Substitution analysis of a nanobody against a KTSC domain-containing protein

The target was a KTSC domain-containing protein from Gammaproteobacteria: MNMIPVRSSAIRAIGYDTDTNQLGIQFTSHSTIYTFYNVPFRVFNELMAAPSKGNYYHAYIEGNYKG

The starting nanobody, numbered sequentially along its chain, was: QVQLVESGGGLVQPGGSLRLSCVASGFTSSSYTAYANGWFRQAPGKEREGLSRIVSGSSGYTSYSDSVKGRFTISRDNAKNTVYLQMNSLKPEDTAVYYCARIEYDIKEGTETVYWGQGTQVTVSS

In silico complex, binder last:
Amino acid sequence: MNMIPVRSSAIRAIGYDTDTNQLGIQFTSHSTIYTFYNVPFRVFNELMAAPSKGNYYHAYIEGNYKG
Amino acid sequence: QVQLVESGGGLVQPGGSLRLSCVASGFTSSSYTAYANGWFRQAPGKEREGLSRIVSGSSGYTSYSDSVKGRFTISRDNAKNTVYLQMNSLKPEDTAVYYCARIEYDIKEGTETVYWGQGTQVTVSS
């Protein structure tokens, strides 16, 4: 999974794998890439477009996809 | 050859409305490319400011900066390859050059590419 650097206070980089439907998030507080499973491609696209990626994560991703 | 062309700018009184258009051509789609269309603006002596985005695909997810939320609306007509910005309740502070953009994310390469239009002037003055 190739990670895309983003401009966010909470998130350093985001990646997505279209073959496995996995979303990867590297938070600014950790070096670890957290993997979320069964994530629709549209959720990745929405996260990348969100004005606050941290707020999007907490509202729509955290607790909604197995990681 | 990829191209974004803005139109619809002009002079308007405070409280007025304008609708900007952005026609896209030459872009190709890929299963490894996610994208959004966006509107940005730049006033003299200021940095370029992101205003709104609309994601590709049928979801139609939109986002807005706090400075324009509730006053501006982004939309898209896929049949015309055109993205719109409806600007209502305009203020002198909205005076700027407005740019449309296409922000592409290549998932396979892990890259971001931004394509810019040439810009259209919006002036809000009594």

All structures and effects on binding were computed rather than measured.

The first design carried A34->Y/V55->T/G110->P. In the starting nanobody, A34 lay against target F41 and F44, V55 met target N45 and E46, and G110 grazed the target's N-terminal loop. This design was predicted to bind far more weakly than the start, which remained the current lead. No reliable complex emerged, although crowding by the much larger tyrosine was one possible cause.

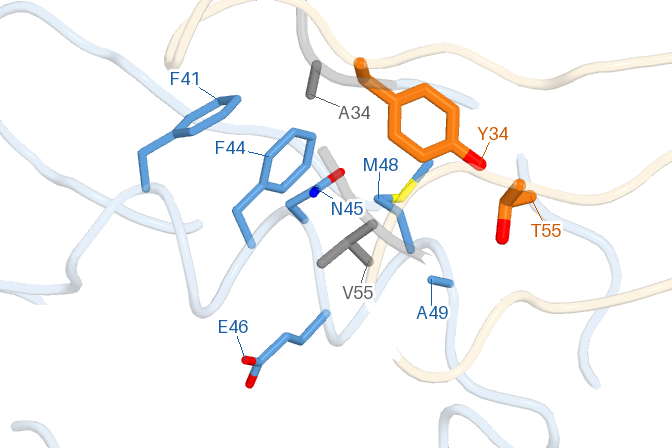
Binder A34->Y/V55->T near target F41, F44, N45 and E46, with old side chains in gray, new ones in orange and target residues in blue. These views use one predicted model apiece and draw its polar contacts as dashes; the description keeps to bonds found in a majority of the models.

R53->K/Y105->F altered an arginine touching target A49 and a tyrosine resting on target I4 and M48. Predicted affinity decreased relative to the current lead, and the binding mode was uncertain. Both substitutions were conservative, suggesting that the guanidinium group, the hydroxyl or both mattered.

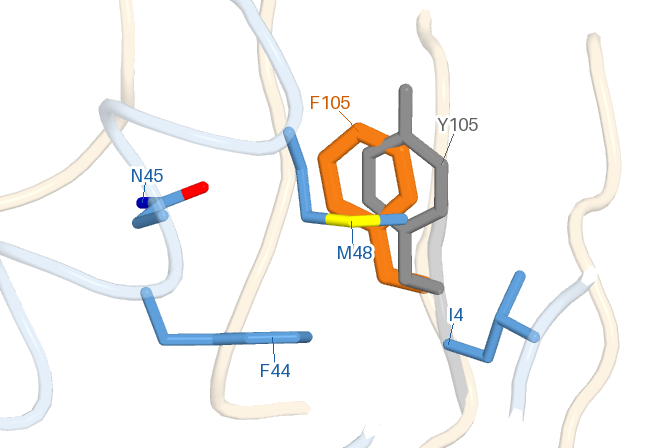
Binder Y105->F near target I4 and M48.

In Y35->P/Y61->D/E109->T, the original Y35 backbone hydrogen-bonded to target N45, Y61 covered target E46, A49 and Y56, and E109 brushed target N2. The combination was expected to weaken binding greatly and could not be placed reliably. Proline may have disturbed the backbone bond, while aspartate would have put a negative charge beside target E46.

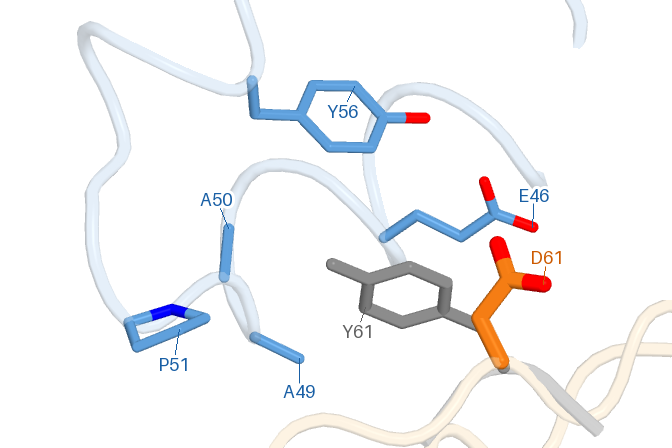
Binder Y61->D, overlaid on the earlier pose, near target E46, A49 and Y56.

R53->T/Y105->S/I107->V shortened three side chains: R53 beside target A49, Y105 on target I4 and M48, and I107 among target Y16, F41 and F44. The modelled effect was a weaker interaction. The geometry was unresolved, but smaller residues plausibly covered less of this hydrophobic surface.

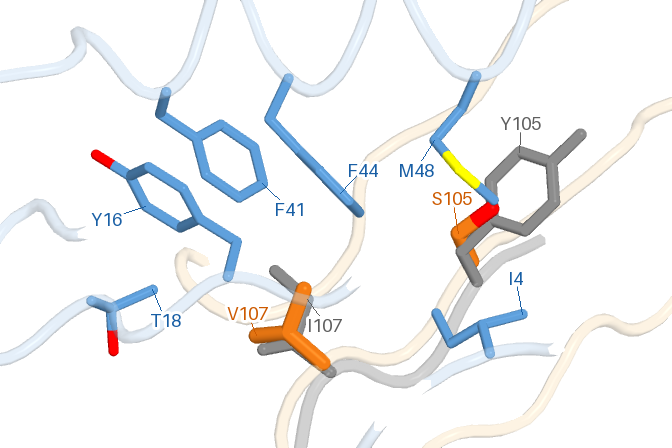
Binder Y105->S/I107->V near target I4, Y16, F44 and M48.

S31->P/A36->L/G57->T changed a serine that grazed target T18 and two residues without steady target contacts. This design outbound the current lead in the predictions and replaced it. L36 now reached target M48 and A49, T57 met target R42 and N45, and P31 stayed peripheral. The larger side chains at 36 and 57 probably filled unused space along the target helix, although their effects were not separated.

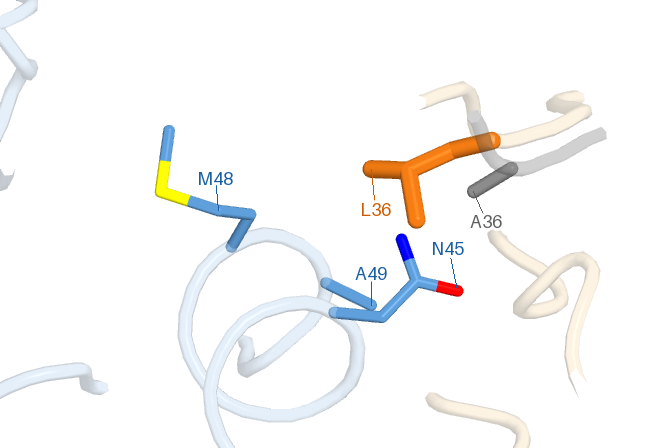
Binder A36->L near target N45, M48 and A49.

On this background, A34->E/T57->E/Y105->V replaced the alanine on target F41 and F44, the threonine on target R42 and N45, and the tyrosine on target I4 and M48. The design was predicted to bind far more weakly, with no dependable orientation. Any attraction between E57 and target R42 may have been outweighed by a charge against the phenylalanines or the loss of the tyrosine ring.

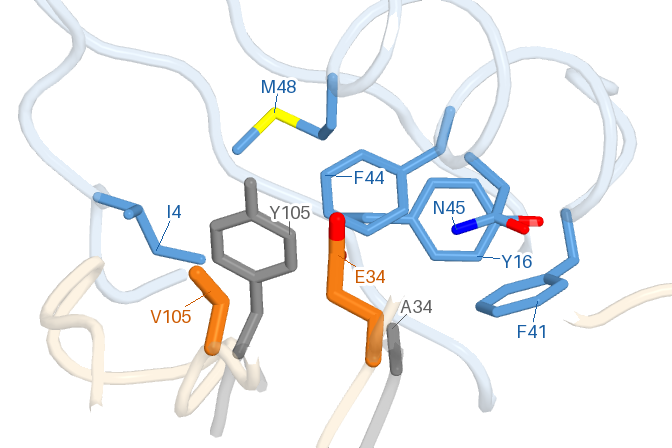
Binder A34->E/Y105->V, overlaid on the earlier pose, near target I4, F41, F44 and M48.

S56->R/Y61->H/G110->L exchanged the tyrosine on target E46, A49 and Y56, together with residues skimming target N45 and the N-terminal loop. Computed affinity fell sharply, and no contacts could be assigned with confidence. Histidine may have been too small and polar to stand in for tyrosine, or the added bulk elsewhere may have interfered.

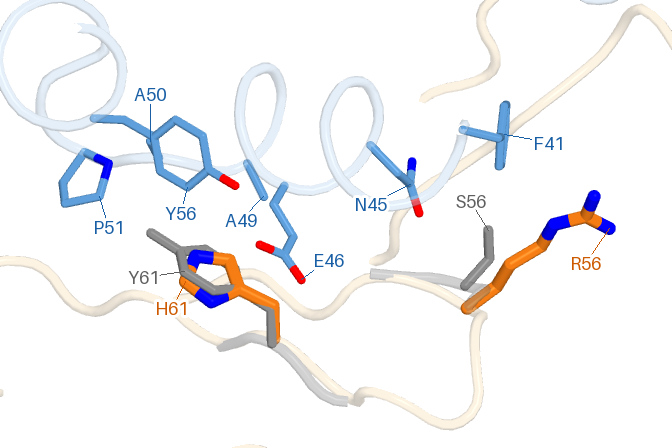
Binder S56->R/Y61->H, overlaid on the earlier pose, near target N45, E46, A49 and Y56.

S56->N/T57->S/Y61->N was confined to CDR2, where S56 grazed target N45, T57 touched target R42 and N45, and Y61 lay across target E46, A49 and Y56. Binding was expected to be much weaker. The complex was poorly defined, but removing the threonine methyl and the aromatic ring presumably sacrificed nonpolar contact.

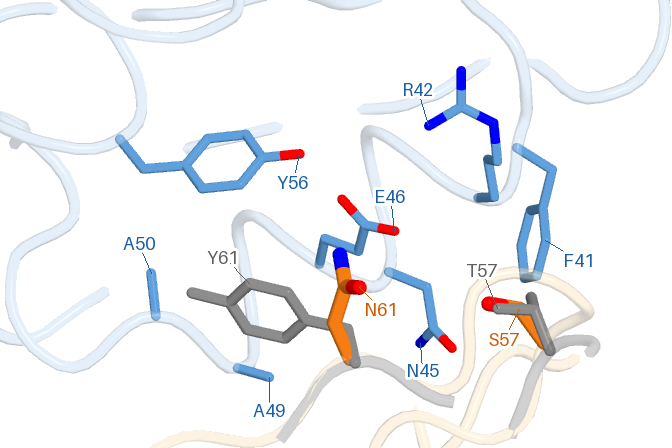
Binder T57->S/Y61->N, overlaid on the earlier pose, near target R42, N45, E46 and Y56.

Before P31->Y/V55->W/K108->T, P31 brushed target T18, V55 sat against target N45 and E46, and the K108 backbone hydrogen-bonded to target N2. The substitutions greatly weakened the modelled interaction and left its geometry uncertain. Tryptophan may have been too large for a position so close to the helix.

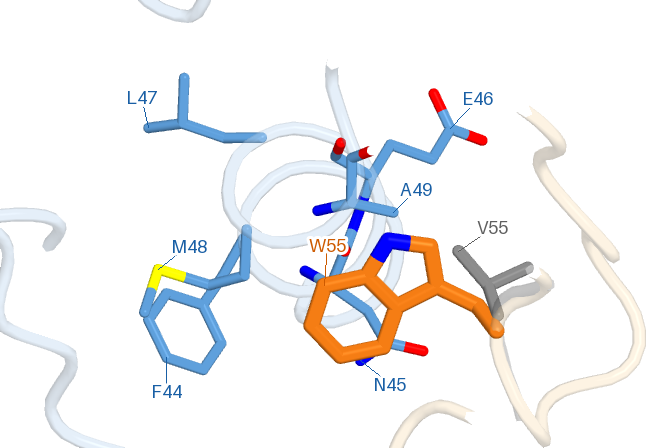
Binder V55->W, overlaid on the earlier pose, near target N45, E46 and A49.

S56->H/Y105->W enlarged the serine near target N45 and the aromatic residue on target I4 and M48. This design was predicted to outbind the current lead by a wide margin and was carried forward. W105 extended to target A49, whereas H56 still only grazed target N45. Binder R53 gained a hydrogen bond to the target A49 backbone, despite approaching the like-charged target K53, and binder L36 lost contact with target M48. The broader indole offered one explanation, but a contribution from histidine could not be excluded.

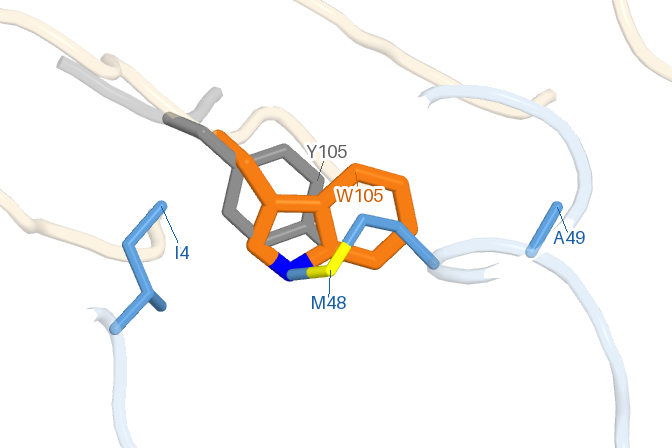
Binder Y105->W near target I4, M48 and A49.

Y61->N/W105->F/G110->I altered the tyrosine now on target E46, A50 and Y56, the tryptophan on target I4, M48 and A49, and the glycine beside the target's N-terminus. Predicted binding was far weaker, without a trustworthy complex. Every design replacing Y61 had fared badly, consistent with a need for its ring, although it was never changed alone.

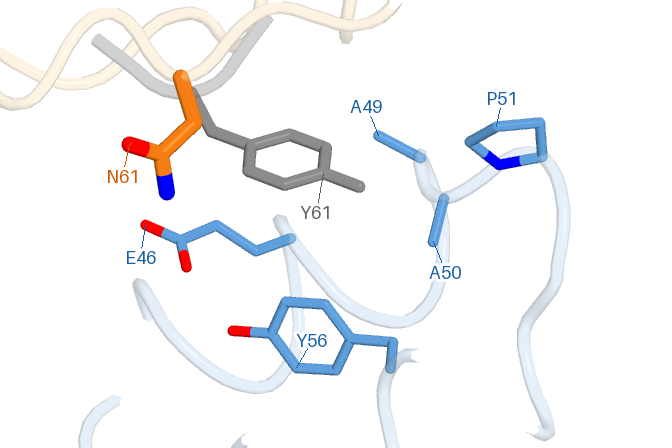
Binder Y61->N, overlaid on the earlier pose, near target E46, A50 and Y56.

In Y32->D/A34->Y/V55->G, Y32 had touched target T18, A34 target F41, F44 and N45, and V55 target E46. Computed affinity dropped steeply. No dependable structure resulted, but added bulk at 34 and a missing side chain at 55 could each have spoiled the fit to the helix.

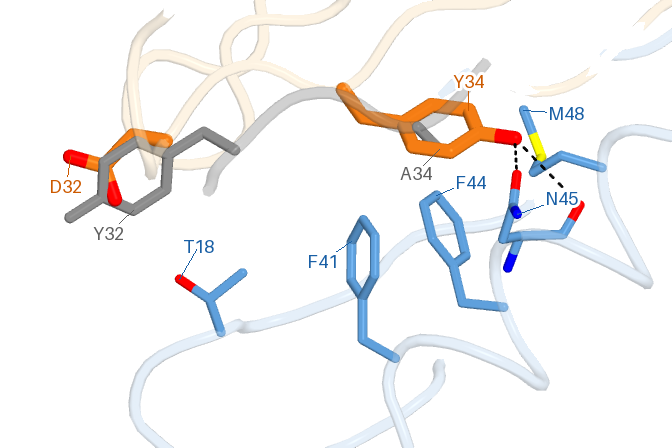
Binder Y32->D/A34->Y near target T18, F41, F44 and N45.

A34->Y/H56->S/W105->Y enlarged the same alanine and restored the starting residues at 56, near target N45, and 105, on target I4, M48 and A49. It was expected to weaken binding greatly. Y34 touched only target F41, and the Y35 backbone lost its hydrogen bond to target N45, which bonded to Y105 instead. The larger residue may have displaced CDR1, with the reversions possibly adding to the cost.

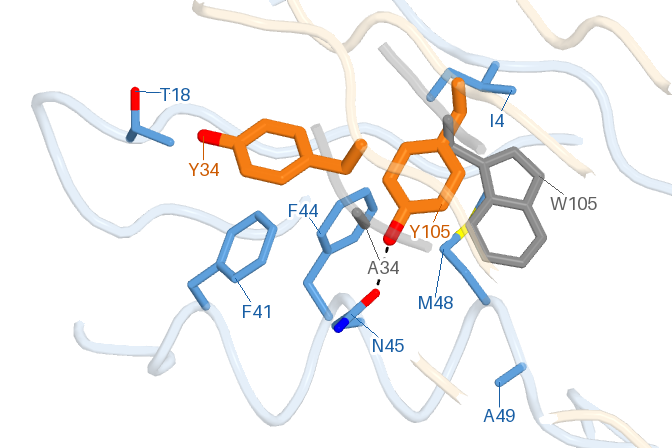
Binder A34->Y/W105->Y near target F41, F44, N45 and M48.

V55->T/W105->Y made the valine on target E46 more polar and shrank the ring on target I4, M48 and A49. The result was a much weaker modelled interaction. T55 contacted target N45 and E46, Y105 fell short of target A49, and binder S63 replaced R53 in bonding to that residue's backbone. These modest shifts did not readily explain so large a loss.

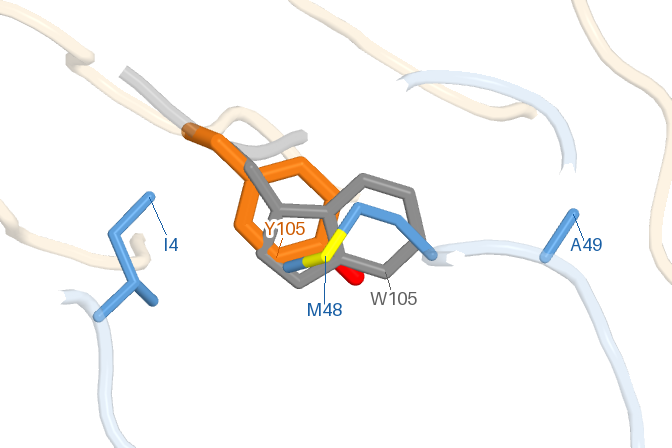
Binder W105->Y near target I4, M48 and A49.

W105->Y/I107->L/E109->L combined the same reversion with changes to I107, on target Y16, T18 and F44, and E109, which brushed target N2. This design outbound the current lead in the predictions and succeeded it. Y105 kept target I4 and M48, L107 kept target Y16 and F44, L109 remained marginal, and L36 regained target M48. The contacts gave no clear reason, though leucine may have fitted the aromatic patch better. Tryptophan was evidently dispensable here, which cast suspicion on T55 in the preceding design.

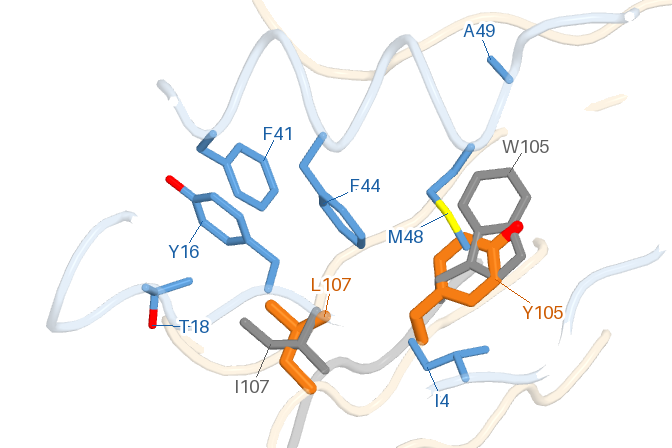
Binder W105->Y/I107->L near target I4, Y16, F44 and M48.

Y32->V/Y105->W/L107->P changed Y32, lightly touching target T18 and D19, Y105 on target I4 and M48, and L107 on target Y16 and F44. The design was predicted to bind far more weakly and could not be positioned reliably. Since tryptophan had been accommodated earlier, distortion of CDR3 by proline or loss of the Y32 ring seemed likelier causes.

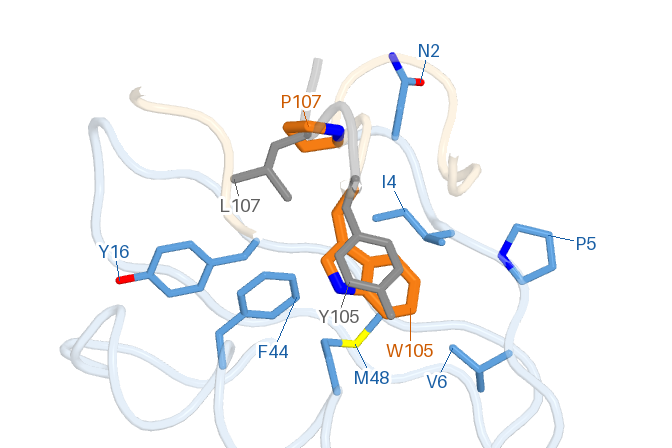
Binder Y105->W/L107->P, overlaid on the earlier pose, near target I4, Y16, F44 and M48.

Y32->D/A34->Y/L36->I lay within CDR1, where Y32 skimmed target T18 and D19, A34 met target F41, and L36 touched target M48 and A49. In predicted binding, it fell far below the current lead. D32 made no steady contact, Y34 stayed on target F41, and I36 retained only target A49. Binder V55 and H56 also lost contacts with the helix, suggesting that the altered CDR1 had disturbed CDR2.

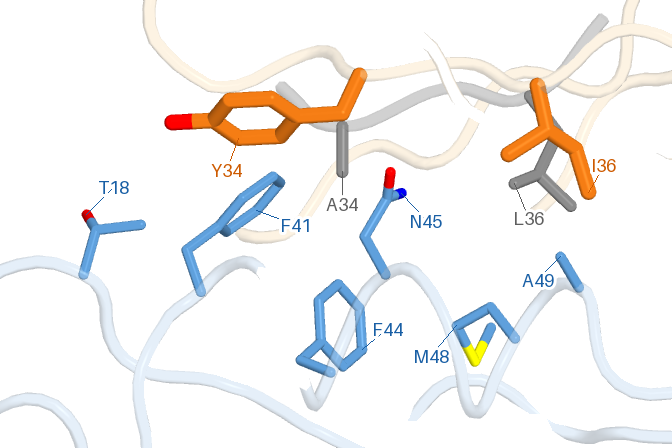
Binder A34->Y/L36->I near target F41, M48 and A49.

The best design overall carried S31->P/A36->L/S56->H/G57->T/I107->L/E109->L and was predicted to bind far more strongly than the start, with a confidently modelled interface: QVQLVESGGGLVQPGGSLRLSCVASGFTSSPYTAYLNGWFRQAPGKEREGLSRIVHTSSGYTSYSDSVKGRFTISRDNAKNTVYLQMNSLKPEDTAVYYCARIEYDLKLGTETVYWGQGTQVTVSS

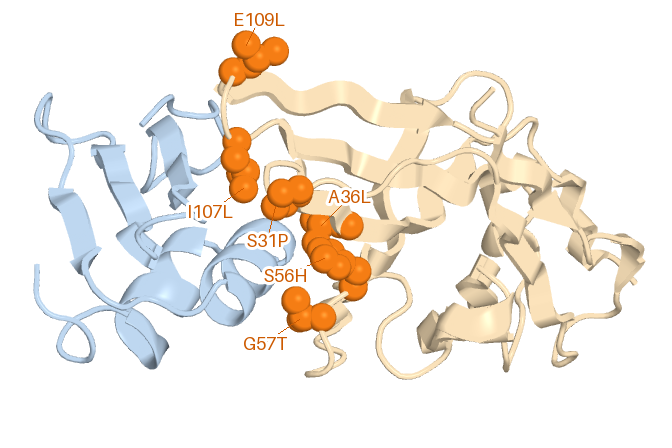
The final complex, with the target in pale blue, the binder in pale orange and side chains differing from the start as orange spheres.

Taken together, the predictions favored close, largely nonpolar coverage of the target helix around F41 to A49 and its flanks. The preferred binder residues were a small alanine at 34 against target F41, leucine at 36 on target M48 and A49, valine at 55 on target N45 and E46, and histidine and threonine at 56 and 57 beside target F41 and N45. Around these lay tyrosine at 61 against target E46 and Y56, tyrosine or tryptophan at 105 over target I4 and M48, and leucine at 107 on target Y16 and F44. Polar contacts completed the final model, including hydrogen bonds from the binder Y35 backbone to target N45, S59 to target E46 and S63 to the target A49 backbone, and salt bridges from K108 to target D19 and E112 to target R7.

The predictions disfavored designs with bulk or charge at 34, proline at 35 or 107, or replacements of binder V55, Y61 or G110. Because substitutions were always made in combination, each of these preferences remained an inference.